# Side-chain changes in a nanobody against a Bacteroidota thiamine-binding domain protein

The site on this target, a thiamine-binding protein domain-containing protein from Bacteroidota, mixes small nonpolar residues with charged ones across helices, a loop and a strand. A binder must cover the nonpolar surface without burying charges or backbone groups that lack a partner. The binder here is a 120-residue nanobody. All structures and effects on binding are computed, and none is measured.

Target sequence: MDKTVNIALQILPSSHSVHPYALVDKAIEVIAASGLRYKVTPFETVMEGSYDKIMEVIKQAQEACYEAGAESLMTYVKIQTSRENVSIEDKMEKYE

Starting design: QVQLVESGGGMVQPGGSLRLSCAASGFTFSDYAMSWVRRAPGKGPEWVSSILSDGSITLYADSVKGRFTISRDNAKNTLYLQMNSLKPEDTALYYCAKVVGPEYPYEGDWGQGTQVTVSS

The two are predicted to dock like this:
Amino acid sequence: MDKTVNIALQILPSSHSVHPYALVDKAIEVIAASGLRYKVTPFETVMEGSYDKIMEVIKQAQEACYEAGAESLMTYVKIQTSRENVSIEDKMEKYE
Amino acid sequence: QVQLVESGGGMVQPGGSLRLSCAASGFTFSDYAMSWVRRAPGKGPEWVSSILSDGSITLYADSVKGRFTISRDNAKNTLYLQMNSLKPEDTALYYCAKVVGPEYPYEGDWGQGTQVTVSS
């Protein structure tokens, strides 16, 4: 099913040798290089695209954290799907 | 002022190979992920491949996986794309691009690019 979904990702790395900030930056670098539309918030990164593409990118982001020195990761994923494409247009609200 | 100069394109038969180069200046090359993007006749830009700032991870569009290899030489400020097993659908103008954050599109205007033409 090639519907467009939104998936939020939060990676919480642990390492005795590398600051967590540097590990999160590596994950964000993978997402930025992926060709997906995305937005970074203080708590999570939201990606828009096909389910399979986003999940592949999540795996690559996890691998990047390990290569950069992560010893373990807690990975939280929030998935918004629908029988129709999830679109930014359905959320066009302006300030009241 | 970011400058990216592509080279190495040309005409090649199906199944052939080309190696593209991109000379970078005006920024600290080793701090940024880099991408190849192509524009085929009558189509918008298509992302092809990316490589992280330190070269540790490479990413590919499904259409080029197994045929193209992205690489970089941070000492020479140069990005490369080795293209093997070329197909007519790879015909396009190829550009390199500096990857910036989500709130900042690829920095700089696209240069002239380098033309790759695959035909018999």

Numbering is sequential along each chain and follows no antibody scheme. Each trial changes the best design so far and is compared with it.

## Trial 1: Ser50Asp/Asp54Tyr

In the binder's CDR2, Ser50 rests against target Ala33 and hydrogen-bonds to its backbone, while Asp54 forms a salt bridge with target Lys26. With Ser50Asp/Asp54Tyr, the design ranks far lower and is dropped. No reliable complex is predicted, but a charge buried at position 50 and the loss of the salt bridge are both plausible costs.

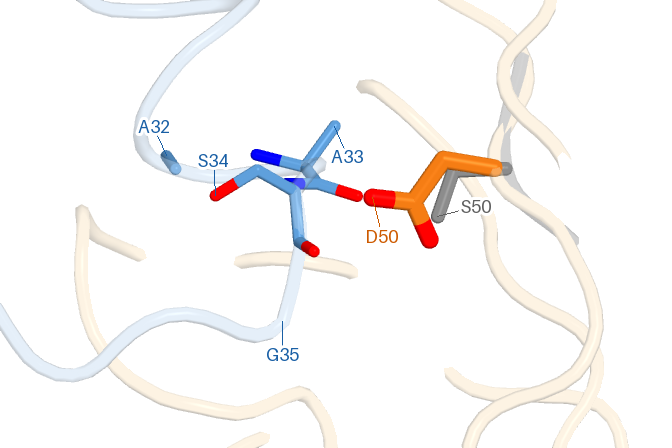
Ser50Asp overlaid on the earlier pose near target Ala32 to Gly35, with the old side chain gray, the new one orange and target residues blue. Throughout, dashed lines are the polar contacts of just the one model drawn; some don't hold up in repeat predictions, and the text doesn't count them.

## Trial 2: Ala33Arg/Leu52His/Ser56Asn/Gly101Trp

Binder Leu52 lies against target Glu29 and Val30. The other replaced residues only graze the target: binder Ala33 at Glu29 and Ala33, Ser56 at Lys26 and Glu67, and Gly101 at Tyr38. Predicted binding is greatly reduced, and the starting design stays. The variant cannot be placed with confidence. Crowding by larger side chains is possible, but no single change can be blamed.

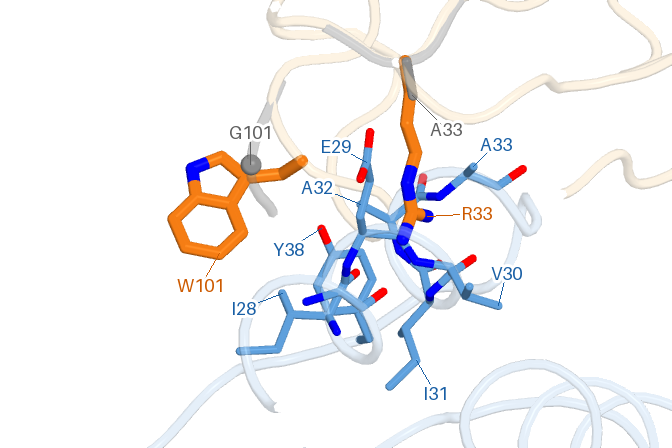
Gly101Trp and Ala33Arg overlaid on the earlier pose, near target Ile28, Glu29, Ala33 and Tyr38.

## Trial 3: Ser50Thr/Pro102Asp

These changes replace Ser50, the partner of target Ala33, and CDR3 residue Pro102, which leans on target Tyr38. The predicted effect is strongly negative, so neither is kept. No dependable pose emerges. Threonine's extra methyl group may not fit, or aspartate may be poorly solvated beside the aromatic ring.

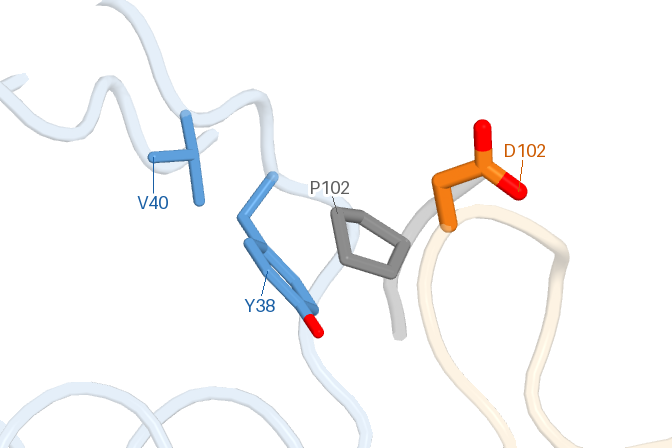
Pro102Asp overlaid on the earlier pose, beside target Tyr38 and Val40.

## Trial 4: Ser53Pro/Gly101Ser

Binder Ser53 hydrogen-bonds to target Glu29 through both backbone and side chain, while Gly101 sits at the edge of target Tyr38. The variant is predicted to bind far worse and is discarded. Its placement is uncertain, but proline has neither a backbone NH nor a hydroxyl and probably forfeits the bonds to Glu29.

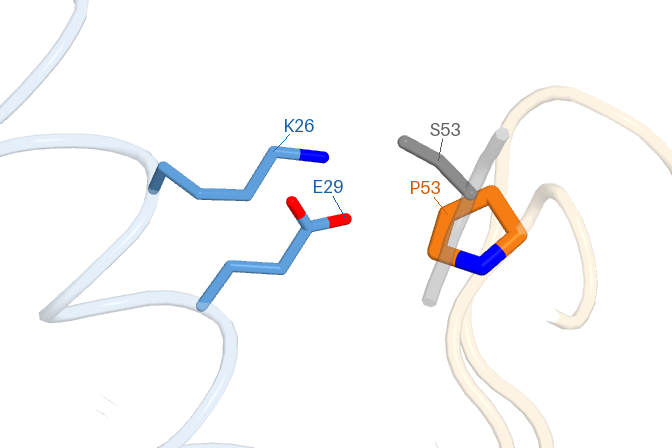
Ser53Pro with target Lys26 and Glu29.

## Trial 5: Tyr32Ser/Leu59Ile

Tyr32 in CDR1 has no lasting contact with the target, whereas Leu59 touches target Ala33 and Gln60. The changed design ranks far lower and is set aside. There is no trustworthy pose to explain this. Tyr32 might support the binder's loops, or isoleucine's branching might fit poorly.

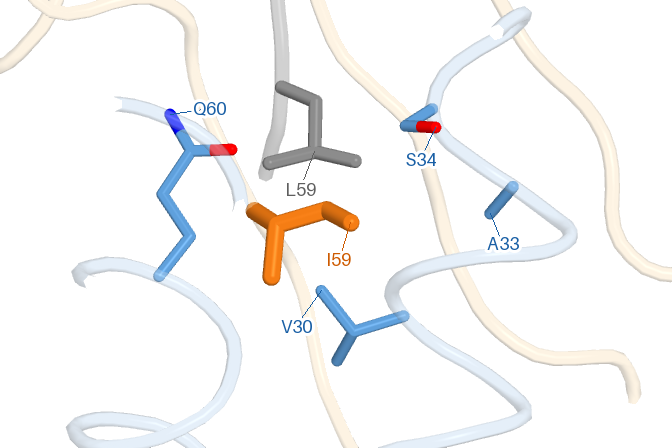
Leu59Ile with target Val30, Ala33, Ser34 and Gln60.

## Trial 6: Ser50Asp/Ile57Phe

Binder Ser50 bonds to the backbone of target Ala33, and Ile57 meets target Ala64. Together the changes are predicted to destabilize the complex severely, and the starting design remains. Again no clear pose results. Every variant that replaces Ser50 fares badly, suggesting that a small hydroxyl suits this spot, although the position is never changed alone.

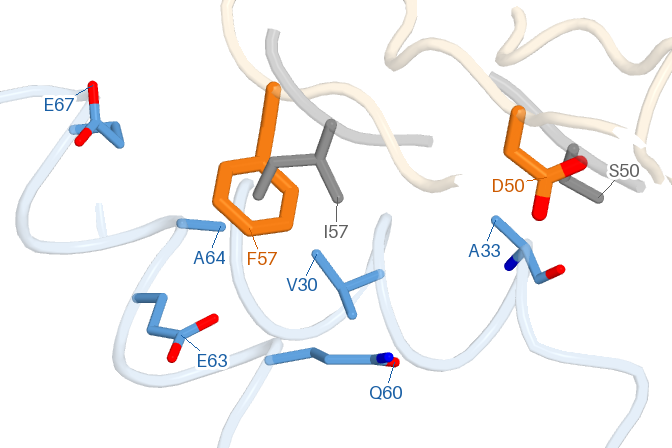
Ile57Phe and Ser50Asp with target Val30, Ala33, Gln60, Glu63, Ala64 and Glu67.

## Trial 7: Gly101Ile/Pro102Ser

In CDR3, Gly101 brushes target Tyr38 and Pro102 rests on it. Predicted binding is improved, and both changes are carried forward. Ile101 now reaches target Ile28, while Ser102 keeps only a light touch on Tyr38. Binder Glu103 gains a salt bridge with target Lys39, and Leu59 loses contact with target Ala33. The new nonpolar contact may drive the gain, though removing proline could also let the loop settle differently.

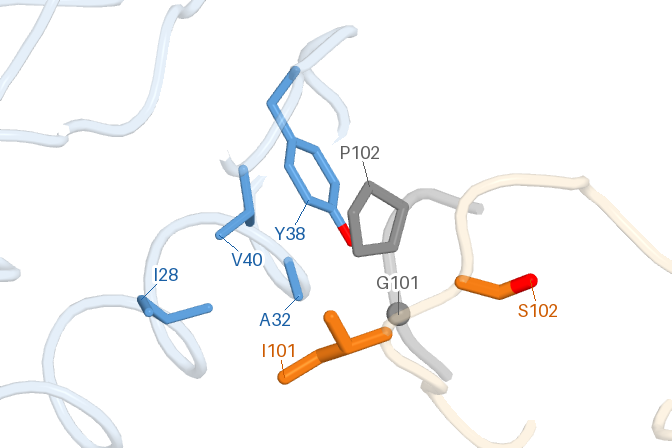
Gly101Ile/Pro102Ser with target Ile28, Ala32, Tyr38 and Val40.

## Trial 8: Ser53Asn/Val99Asp

Binder Ser53 hydrogen-bonds to target Glu29, and Val99 covers target Ala32 and Ala33. This pair of changes has a large negative predicted effect and is not retained. The complex has no reliable model. Aspartate would likely shed water against the alanines without finding a countercharge, and asparagine may disturb the bonding to Glu29.

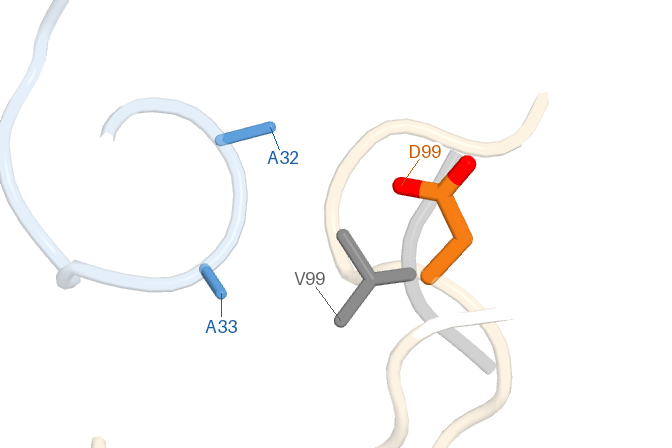
Val99Asp overlaid on the earlier pose, facing target Ala32 and Ala33.

## Trial 9: Asp31Ser/Ile57Tyr/Ser102Gly/Glu103Lys

Binder Asp31 makes no persistent contact, Ile57 touches target Ala64, Ser102 skims target Tyr38, and Glu103 pairs with target Lys39. The variant ranks higher and becomes the best design so far.

Tyr57 lies along target Gln60, Glu63, Ala64 and Glu67 and hydrogen-bonds to Glu63. The backbones of Gly102 and Lys103 bond to target Tyr38, in place of the salt bridge, while Ser31 remains unengaged. Elsewhere, binder Trp47 bonds to the backbone of target Ala33, Leu52 reaches target Lys26, and Tyr104 meets target Arg37. Wider helix coverage and a better-seated CDR3 probably contribute, but their shares cannot be separated.

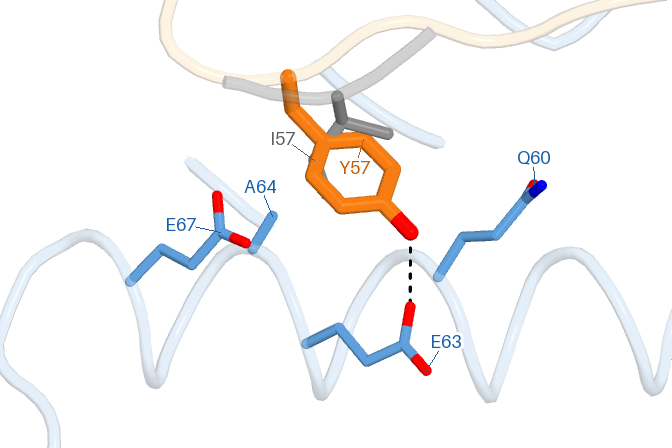
Ile57Tyr with target Gln60, Glu63, Ala64 and Glu67.

## Trial 10: Leu52Tyr/Ser56Gln/Leu59Asp/Pro105Ser

Binder Leu52 contacts target Lys26, Glu29 and Val30, and Ser56 lightly touches target Lys26 and Glu67. Leu59 sits against target Ser34 and Gln60, and Pro105 against target Gly35 and Leu36. Predicted binding is sharply reduced, and all four changes are dropped. No convincing pose is found. Exchanging the leucines for a bulky ring and a charge may spoil the fit of CDR2.

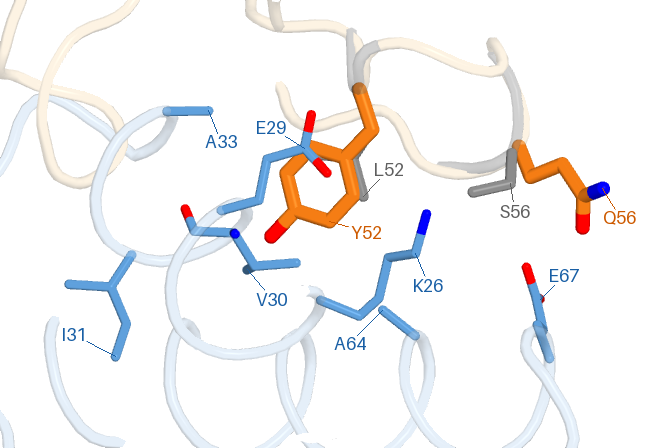
Leu52Tyr and Ser56Gln overlaid on the earlier pose, near target Lys26, Glu29, Val30 and Glu67.

## Trial 11: Val99Tyr

Binder Val99 spans target Ala32 and Ala33. With tyrosine there, the design is predicted to bind much worse, so valine stays. Tyr99 touches only Ala33, and neighbouring Val100 loses its backbone hydrogen bond to target Tyr38. The ring appears too large for this close approach and probably displaces the loop.

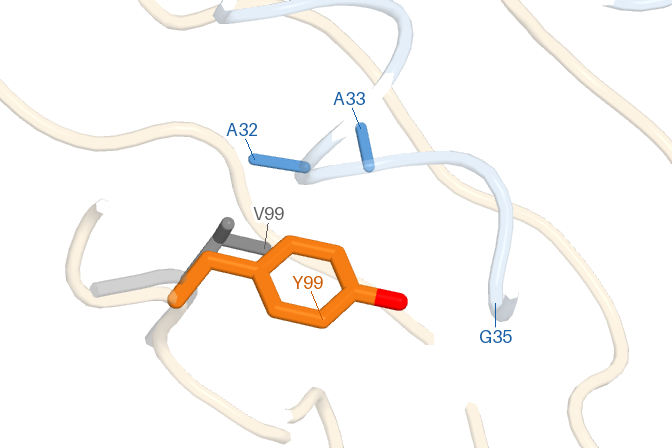
Val99Tyr with target Ala32, Ala33 and Gly35.

## Trial 12: Pro105Tyr

Binder Pro105 lies on the target loop at Gly35 and Leu36. Pro105Tyr is predicted to stabilize the complex and is kept. Tyr105 contacts only Gly35, but binder Tyr106 gains a hydrogen bond to target Arg37. The benefit may come more from releasing proline's backbone constraint than from the aromatic ring.

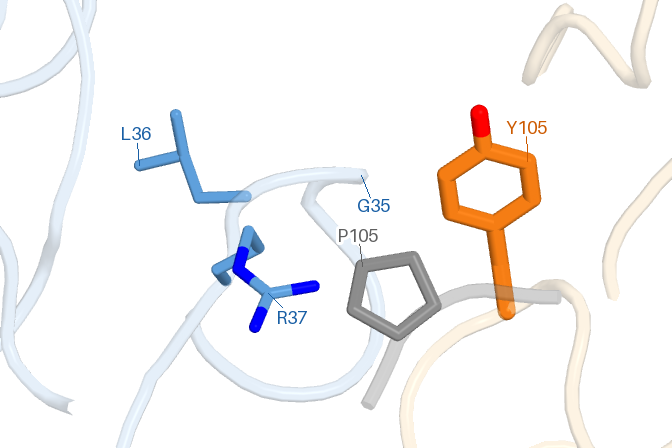
Pro105Tyr with target Gly35, Leu36 and Arg37.

## Trial 13: Tyr104Pro/Tyr105Val

Binder Tyr104 rests on target Arg37 and Tyr38, and Tyr105 on target Gly35. Predicted binding is essentially unchanged, and the best design so far keeps both tyrosines. Pro104 still meets Arg37, Val105 hardly reaches Gly35, and binder Tyr106 loses its bond to Arg37. Neither the rings nor that bond seem essential, unless opposing effects cancel.

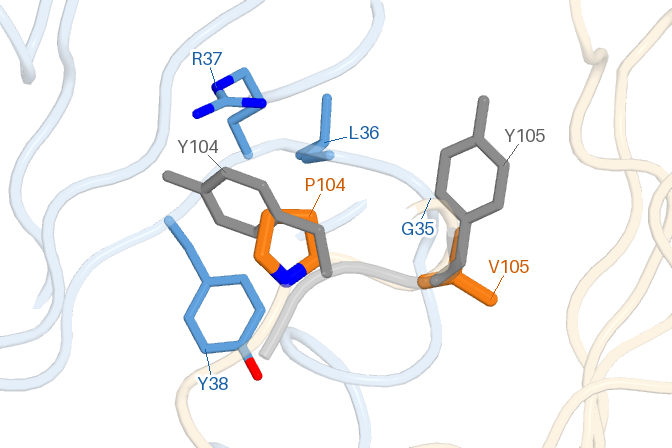
Tyr104Pro/Tyr105Val with target Gly35 to Tyr38.

## Trial 14: Ala33Tyr/Val100Tyr

Binder Ala33 contacts target Glu29, and the Val100 backbone bonds to target Tyr38. The double change ranks far lower and is rejected. Tyr33 presses on target Ala32 and Ala33 and bonds to the Ala32 backbone, while binder Ser56 gains a bond to target Lys26. However, Tyr100 holds no steady contact, Val99 leaves the target alanines, and Ile101 leaves target Ile28. The added bulk seems to push CDR3 away, costing more than the new contacts return.

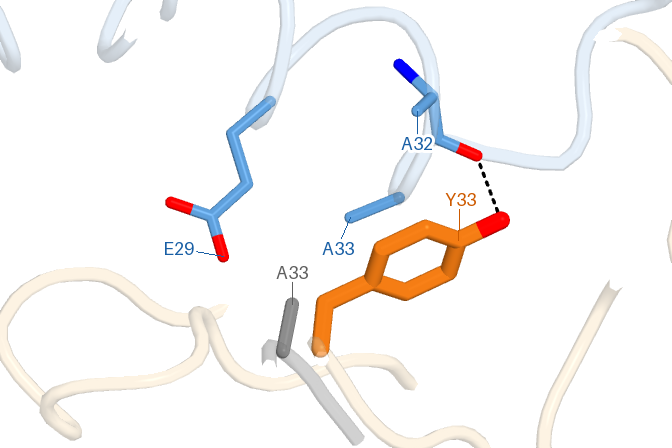
Binder Ala33Tyr with target Glu29, Ala32 and Ala33.

## Trial 15: Ser56Tyr/Tyr104Asp

Binder Ser56 only just reaches target Lys26, while Tyr104 lies against target Arg37 and Tyr38. The predicted effect is negative, and neither change is kept. Tyr56 meets target Glu67, and Asp104 touches Arg37 and hydrogen-bonds to the Tyr38 backbone. These contacts do not readily explain the decline.

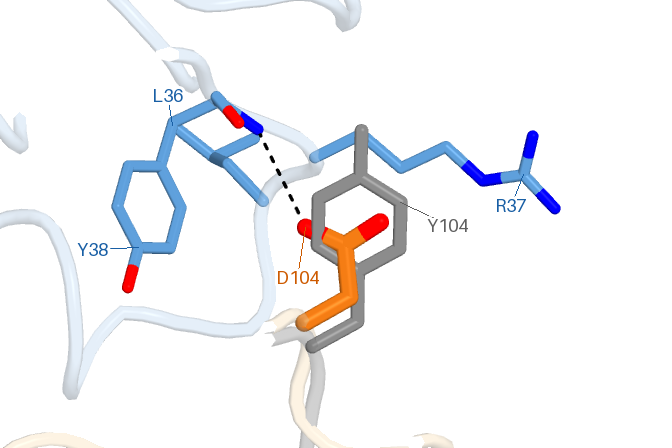
Tyr104Asp with target Leu36, Arg37 and Tyr38.

## Trial 16: Val100Asp/Tyr105Val

Binder Val100 bonds through its backbone to target Tyr38, and Tyr105 covers target Gly35. The variant is predicted to bind better, and both changes are adopted. Asp100 preserves the backbone bond, while Val105 only grazes Gly35. Binder Tyr104 shifts from target Tyr38 to Leu36, and target Arg37 trades its bond with binder Tyr106 for a salt bridge with Glu107. The gain may reflect this rearrangement of CDR3, though neither change is tested alone.

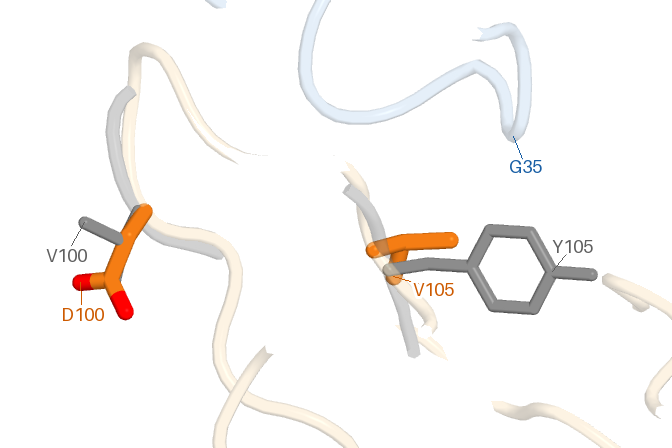
Val100Asp/Tyr105Val with target Gly35.

## The resulting design

The design from trial 16 is the best overall. It carries Asp31Ser/Ile57Tyr/Val100Asp/Gly101Ile/Pro102Gly/Glu103Lys/Pro105Val, ranks far higher than the start, and has a confidently predicted interface.

Final sequence: QVQLVESGGGMVQPGGSLRLSCAASGFTFSSYAMSWVRRAPGKGPEWVSSILSDGSYTLYADSVKGRFTISRDNAKNTLYLQMNSLKPEDTALYYCAKVDIGKYVYEGDWGQGTQVTVSS

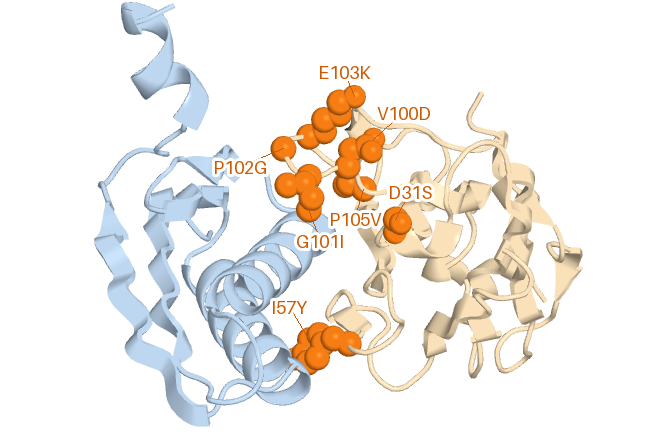
The final complex, with the target pale blue, the binder pale orange and side chains that differ from the start as orange spheres.

## What this target wants from a binder

Against the target helix from Lys26 to Ser34, the predictions favor compact side chains: alanine at binder position 33, hydrogen-bonding serines at 50 and 53, and aliphatic residues at 52, 59, 99 and 101. Binder Trp47 and the salt bridge from Asp54 to target Lys26 complete this patch. Near target Glu63 and Ala64, they favor tyrosine at binder position 57, which offers both a broad surface and a hydroxyl.

At target Tyr38, the favored CDR3 bonds through its backbone at positions 100, 102 and 103, while binder Tyr104 and Glu107 engage target Arg37. Position 105 accepts tyrosine or valine in place of proline.

The predictions disfavor bulk at binder position 99 most clearly. On the weaker evidence of combined changes, they also argue against large residues at 33 and 52, acidic residues at 50, 59 and 99, and the loss of Ser53.